# Antibody Fv designs against an Acinetobacter baumannii two-component regulator propeller domain-containing protein

Target sequence: GIQALALDADGRLWIGSAAGLDSLAPDRKTVEHHASNLDRRARPVHALLVDADQQLWIGRFGALERRALRGPDAGSVRRFGPGDGVGDY

Starting Fv, numbered sequentially along each chain: VH: QVQLQESGAELMKPGASVKLSCKTSGYNFRLYLIEWLKQRPGHGLEWVGEIFPIDGITKYNEKFKGRATFTADTSSNMAYMQLSSLTTEDSAIYYCARDGGFDVDALDYWGQGTSVTVSS VL: DIVMTQSPSSLSVSAGEKVTLSCKSSQSLYHSSLRKNLLAWYQQKPGQAPKLLIYGASTRYSGVPDRFTGSGSGTDFTLTISSVQAEDLAVYYCQNDVRVPVTFGAGTKLELK

Computed backbone of the complex, before any changes:
Amino acid sequence: GIQALALDADGRLWIGSAAGLDSLAPDRKTVEHHASNLDRRARPVHALLVDADQQLWIGRFGALERRALRGPDAGSVRRFGPGDGVGDY
Amino acid sequence: QVQLQESGAELMKPGASVKLSCKTSGYNFRLYLIEWLKQRPGHGLEWVGEIFPIDGITKYNEKFKGRATFTADTSSNMAYMQLSSLTTEDSAIYYCARDGGFDVDALDYWGQGTSVTVSS
Amino acid sequence: DIVMTQSPSSLSVSAGEKVTLSCKSSQSLYHSSLRKNLLAWYQQKPGQAPKLLIYGASTRYSGVPDRFTGSGSGTDFTLTISSVQAEDLAVYYCQNDVRVPVTFGAGTKLELK
Repeated sequence: GIQALALDADGRLWIGSAAGLDSLAPDRKTVEHHASNLDRRARPVHALLVDADQQLWIGRFGALERRALRGPDAGSVRRFGPGDGVGDY
Repeated sequence: QVQLQESGAELMKPGASVKLSCKTSGYNFRLYLIEWLKQRPGHGLEWVGEIFPIDGITKYNEKFKGRATFTADTSSNMAYMQLSSLTTEDSAIYYCARDGGFDVDALDYWGQGTSVTVSS
Repeated sequence: DIVMTQSPSSLSVSAGEKVTLSCKSSQSLYHSSLRKNLLAWYQQKPGQAPKLLIYGASTRYSGVPDRFTGSGSGTDFTLTISSVQAEDLAVYYCQNDVRVPVTFGAGTKLELK
């Protein structure tokens, strides 16, 4: 089932679940899948937050990810893991 | 220091099941994938599958078609692989390995390997 | 499945020589969100488990001598050993680290003349 939701400034609804990260366009008709089940680095999403700078923060067990929503780097992800002190929080 | 210690060699008959263990230490076991790999002489390395210990989610190589089962015990830091319906083609060295996750994105620590011999 | 093809299958060289090992994948190993080529190289000495040498196509793992260099992108990757030492005698494997099922090349065996 769905475990997290977040709305970005363009009205796109971000959806976190055991299947990973999806989004629903502002028209509420178009779903985008932002990782396939074949992607070894895509894991269940348990938390989502869009910050004031339009960065999507994605919580997975043992990982915190930041996805750019705007600009030339839109769609790129930076990961923070146990080596960054993330994972036991 | 990170260590993965595998169980001892197994001598098995066709049709039997074997359960291999991987004892981990030196890191937070719950937060890193455990990979299982098979190596036969002349056939290189073959991925059997993986388990994420914190949530128990598994992925299996389809070639093992439900014959492999992974479990993880986070209280003892142990990972297990059971392989059923053994044939002589299952004779191999089996490794457990840790995927280093976001720090590495590769198999950064390996067990010493467990030899499984299946013969009539 | 991503097929990993290594060449040559074996190589016999003198100590001090430069060697280049090839790894080609049937599909790109570039991960667009992470902006990385998720390709790893492993060294396996006789009677031992494999050891990680290179991850992310070109990043040397901790403790790996700088004579080992990984390069390449997309579908074409190279491991270079700038001056082969006796302790480098091993089988070298490349690995698809981007998609399941995880797949390895058949290996390149490096022997000393």

All structures and binding outcomes here are computed predictions, not measurements.

## 1. Light-chain R35W

The modeled complex suggests that light-chain R35W leaves binding about the same as in the starting design, which remains the baseline. In CDR-L1, R35 forms a salt bridge with target D73 and lies against S76. Tryptophan touches both without the charge pairing, so the bridge appears dispensable.

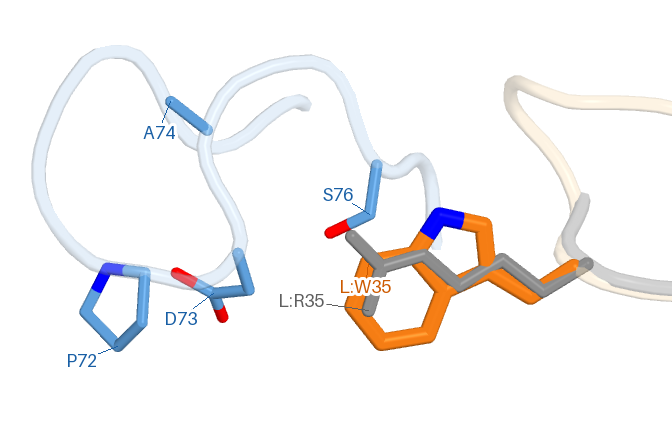
Light-chain R35W near target D73 and S76, with the old side chain gray, the new one orange and target residues blue. In every panel, a dashed line is a polar contact in that particular model; a bond that most other predictions lack is treated as absent in the text.

## 2. Light-chain R35S + V102A

Assuming the binder acquires light-chain R35S + V102A, the complex is predicted to be about as stable as before, and the baseline stands. Serine gives up the contacts with target D73 and S76, while alanine in CDR-L3 still reaches target R40. New hydrogen bonds from heavy-chain K59 and F102 to target D39 and R79, respectively, may offset the losses.

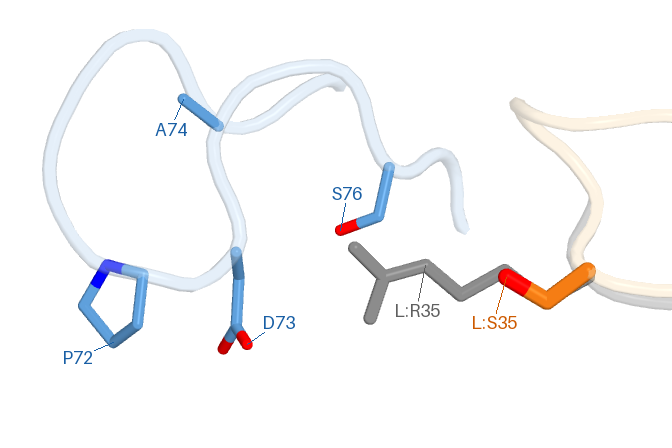
Light-chain R35S near target D73, A74 and S76.

## 3. Heavy-chain Y32R + light-chain V98L

Following heavy-chain Y32R + light-chain V98L, the binder is expected to bind more tightly, and this design becomes the baseline. In CDR-H1, tyrosine rests against target P82, whereas arginine finds no lasting partner. CDR-L3 position 98 keeps its backbone hydrogen bond with target R40. These contacts do not explain the gain, and neither change is tested alone.

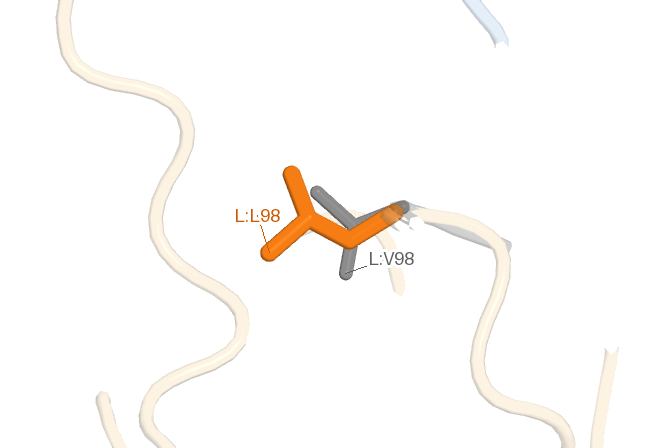
Light-chain V98L, with no target residue close enough to be drawn.

## 4. Light-chain V100I

The model suggests that light-chain V100I makes little difference to binding, so valine stays. Both residues at this CDR-L3 position form a backbone hydrogen bond with target L38 and nestle against L38 and R40. The extra methylene appears to fit without adding anything useful.

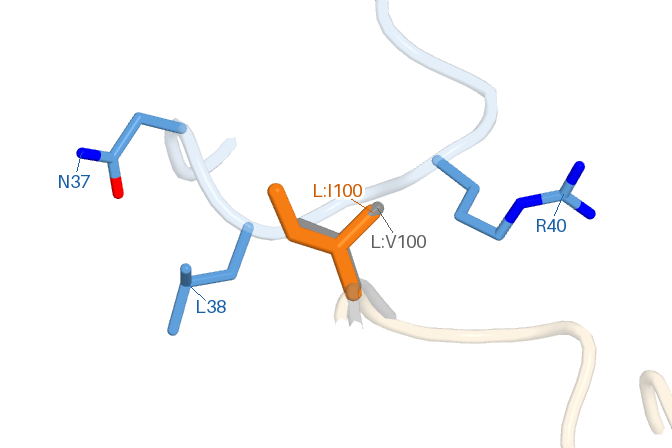
Light-chain V100I near target N37, L38 and R40.

## 5. Heavy-chain L31S + light-chain L38K

With heavy-chain L31S + light-chain L38K, the predicted complex is less stable, and both changes are dropped. In CDR-H1, leucine covers target G62 and D88, while serine only grazes D88. In CDR-L1, lysine replaces a faint contact with target R41 and gains a salt bridge with D39, but brings positive charge near R41 and R79. Lost packing, repulsion or both could be responsible.

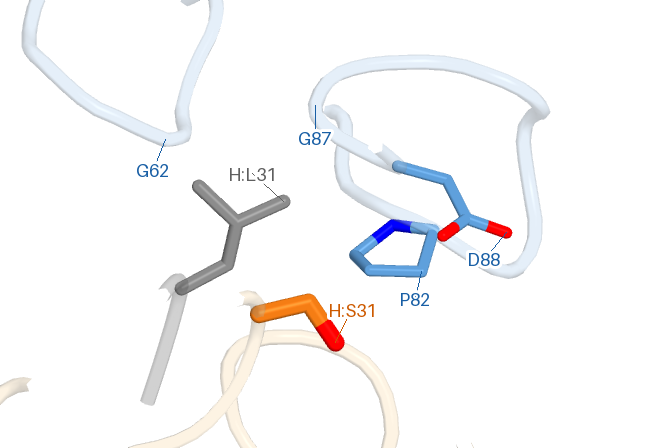
Heavy-chain L31S near target G62, G87 and D88.

## 6. Light-chain R35S + K36R

Following light-chain R35S + K36R, the binder is predicted to bind less tightly, so the baseline is kept. In this baseline, R35 hydrogen-bonds to the backbone of target A74 and touches S76, and serine does neither. Position 36 remains positive beside target R79. Since R35S is tolerated in design 2, the bulkier arginine is a plausible cause, although the backgrounds differ.

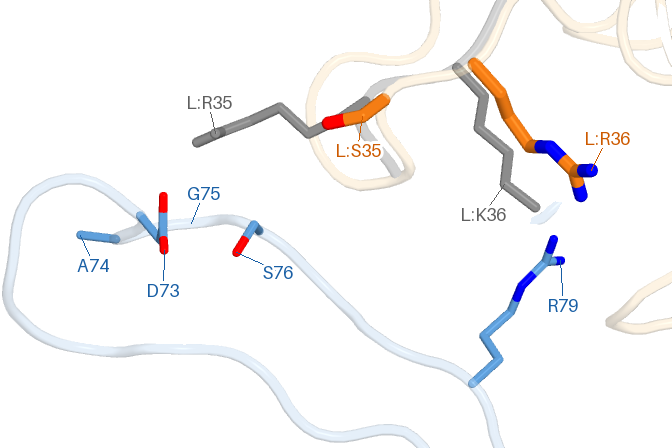
Light-chain R35S + K36R near target A74, S76 and R79.

## 7. Heavy-chain L33T + F102W

The modeled complex suggests that heavy-chain L33T + F102W tightens binding, and the pair enters the baseline. In CDR-H3, phenylalanine lies along target R79 through P82. The larger tryptophan ring extends this contact to G83 and D84, although a backbone hydrogen bond to R79 is absent here. In CDR-H1, leucine brushes target R40 and R43, while threonine makes no consistent contact. Broader aromatic coverage may help, but its effect is not isolated.

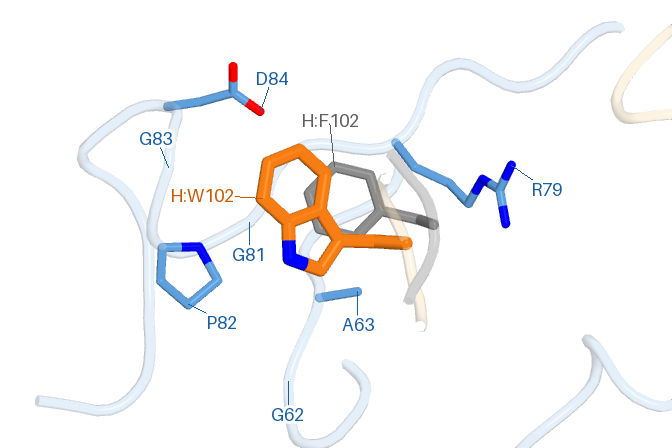
Heavy-chain F102W near target R79, G81, P82, G83 and D84.

## 8. Heavy-chain D55E + light-chain Q95R

Assuming heavy-chain D55E + light-chain Q95R, the complex is expected to be less stable, and neither change is kept. The longer glutamate in CDR-H2 retains contact with target F61, reaches P44 and hydrogen-bonds to H46. However, arginine in CDR-L3 puts positive charge beside target R40, which glutamine only skims, and light-chain D97 loses its salt bridge with target R41. This electrostatic cost may outweigh the added contacts.

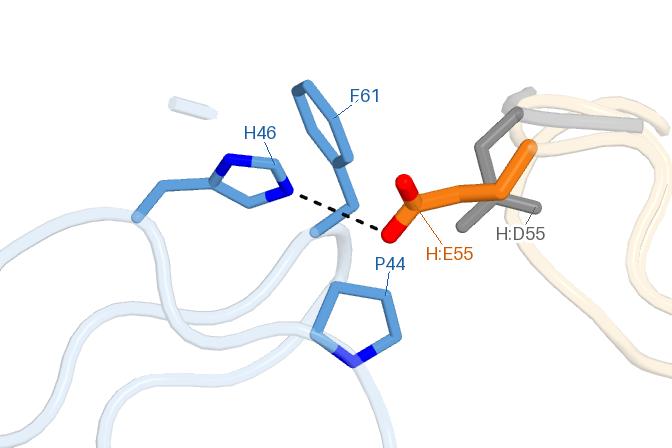
Heavy-chain D55E near target P44, H46 and F61.

## 9. Heavy-chain D99E + W102F

After heavy-chain D99E + W102F, the binder is predicted to bind about as tightly as the baseline, which retains D99 and W102. Glutamate preserves the CDR-H3 salt bridges with target R40 and R41. Phenylalanine withdraws from target P82 through D84 and picks up A63. Either ring therefore seems workable, which cautions against crediting tryptophan alone for design 7.

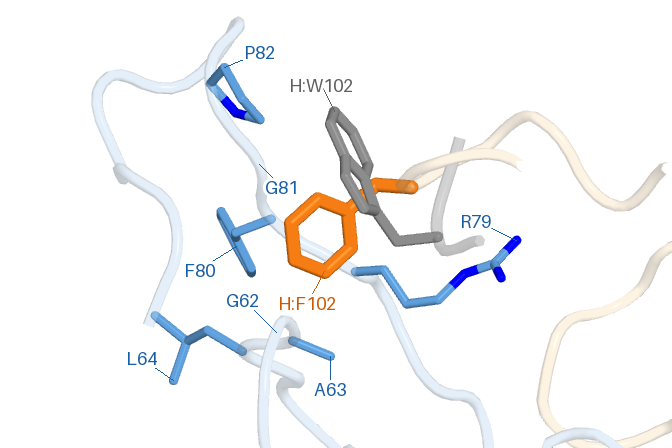
Heavy-chain W102F near target A63 and R79 through P82.

## 10. Light-chain Q95E

Modeling suggests that light-chain Q95E leaves binding essentially unchanged, so glutamine is retained. An acid could complement target R40, but glutamate trades a marginal contact for no stable one. It probably sits too far away to form a salt bridge.

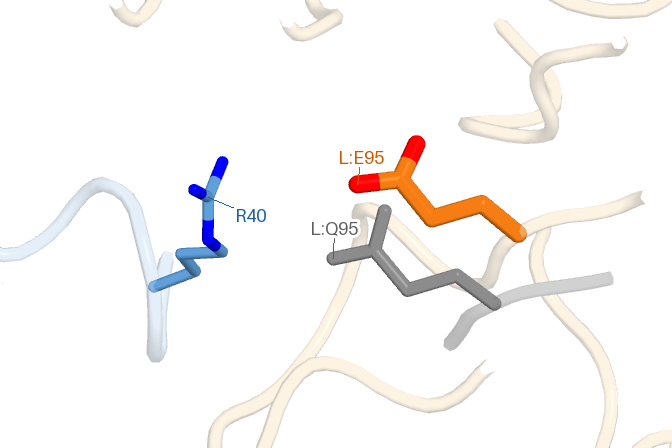
Light-chain Q95E near target R40.

## 11. Light-chain L34N

With light-chain L34N, the complex is predicted to be far less stable, and leucine stays. This CDR-L1 leucine sits against target R41, V77 and R79, where it can meet the valine and the hydrocarbon stems of the arginines. The variant cannot be placed reliably on the target, so its contacts are unknown. Polar asparagine likely removes a hydrophobic anchor.

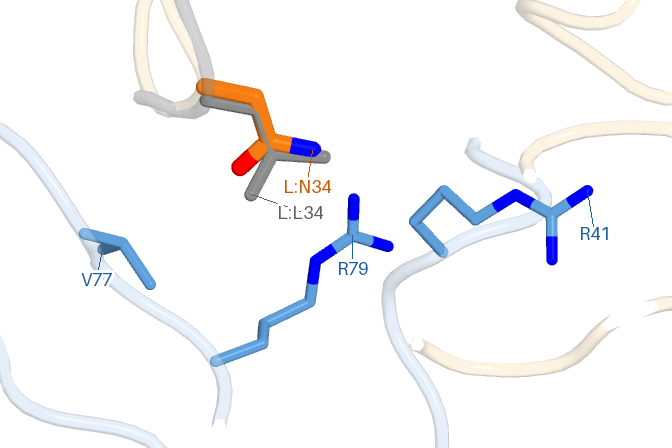
Light-chain L34N laid onto the earlier design's pose, near target R41, V77 and R79.

## 12. Light-chain R99L

Following light-chain R99L, the binder is expected to bind more tightly, and this design becomes the baseline. Both side chains at this CDR-L3 position contact target L38. Leucine plausibly suits that nonpolar partner better, and it removes positive charge facing an arginine-rich loop. Elsewhere, heavy-chain N28 gains a hydrogen bond to target D88.

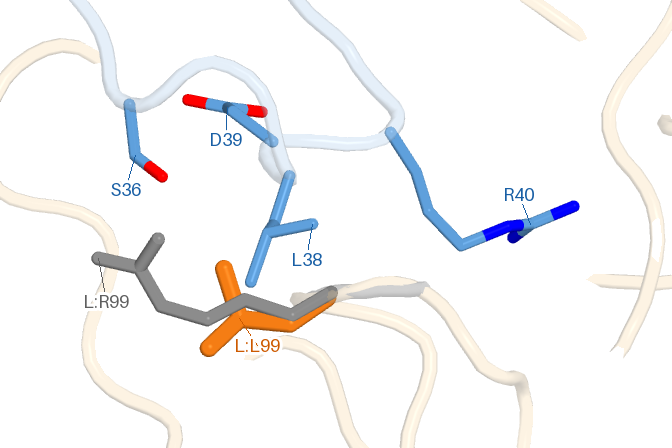
Light-chain R99L near target L38, D39 and R40.

## 13. Heavy-chain D105Y + light-chain L99M

The modeled complex suggests that heavy-chain D105Y + light-chain L99M greatly loosens binding, and both are discarded. In CDR-H3, aspartate forms salt bridges with target R41 and R79, whereas tyrosine merely rests against R41. Heavy-chain W102 also loses contact with R79. Methionine keeps the contact with target L38, making the missing charge the likelier, though unproven, cause.

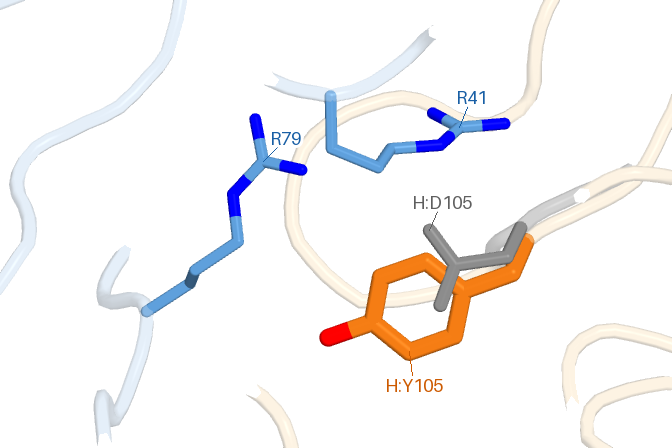
Heavy-chain D105Y near target R41 and R79.

## 14. Light-chain S33N + K36N

Assuming the binder acquires light-chain S33N + K36N, predicted stability is about the same, and the baseline holds. In CDR-L1, N33 preserves serine's packing and backbone hydrogen bond with target V77 and adds a hydrogen bond to the G75 backbone. N36 removes the positive charge near target R79 but makes no persistent contact. Both look favorable, so the contacts do not explain the neutral result.

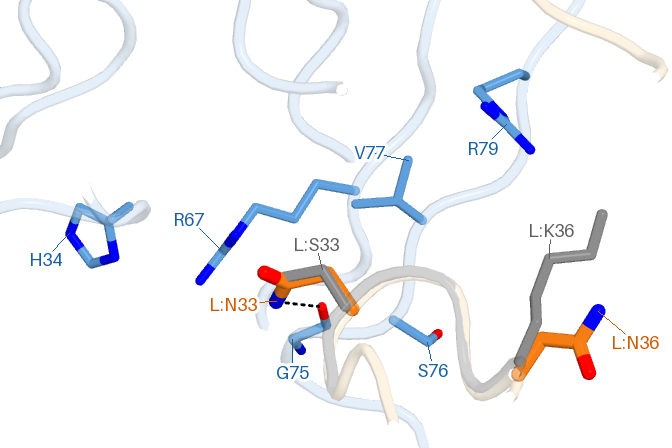
Light-chain S33N + K36N near target G75, V77 and R79.

## 15. Heavy-chain D105E

Following heavy-chain D105E, the binder is predicted to bind less tightly, so aspartate stays. Glutamate still touches target R41 and pairs with R79, but the salt bridge with R41 is lost. A new backbone hydrogen bond from heavy-chain G101 to target R79 evidently does not compensate. Together with design 13, this suggests that both charge and length matter here.

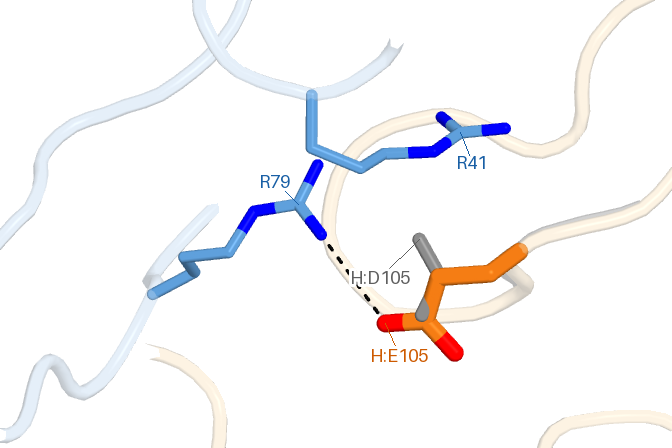
Heavy-chain D105E near target R41 and R79.

## Final design and target preferences

The best design is design 12, which carries heavy-chain Y32R + L33T + F102W and light-chain V98L + R99L. It is predicted to bind far better than the start, with a confidently modeled interface.

Final sequence: VH: QVQLQESGAELMKPGASVKLSCKTSGYNFRLRTIEWLKQRPGHGLEWVGEIFPIDGITKYNEKFKGRATFTADTSSNMAYMQLSSLTTEDSAIYYCARDGGWDVDALDYWGQGTSVTVSS VL: DIVMTQSPSSLSVSAGEKVTLSCKSSQSLYHSSLRKNLLAWYQQKPGQAPKLLIYGASTRYSGVPDRFTGSGSGTDFTLTISSVQAEDLAVYYCQNDLLVPVTFGAGTKLELK

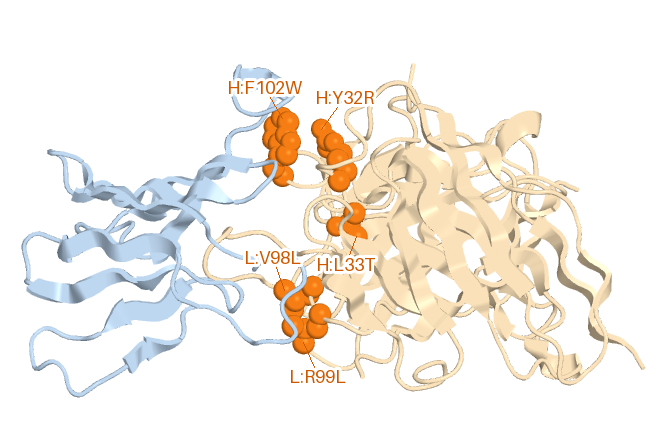
The final complex, with the target pale blue, the binder pale orange and side chains that differ from the start as orange spheres.

The predictions favor acidic side chains around target R40, R41, R43 and R79. Heavy-chain 105 does best as aspartate, bridging R41 and R79, while heavy-chain 99 appears to accept either acid. Heavy-chain E35 and E50 and light-chain D97 complete this network, although they are never varied.

The favored nonpolar contacts are leucine at light-chain 34 against target R41, V77 and R79, leucine at light-chain 99 and valine or isoleucine at 100 against target L38, and an aromatic ring at heavy-chain 102 along the stretch beginning at target R79. Light-chain 35 appears more permissive.

The predictions argue against making light-chain 34 polar and against lengthening or neutralizing heavy-chain D105. They also disfavor new positive charge near the target's arginines, as at light-chain 38 and 95, although that evidence comes only from paired changes.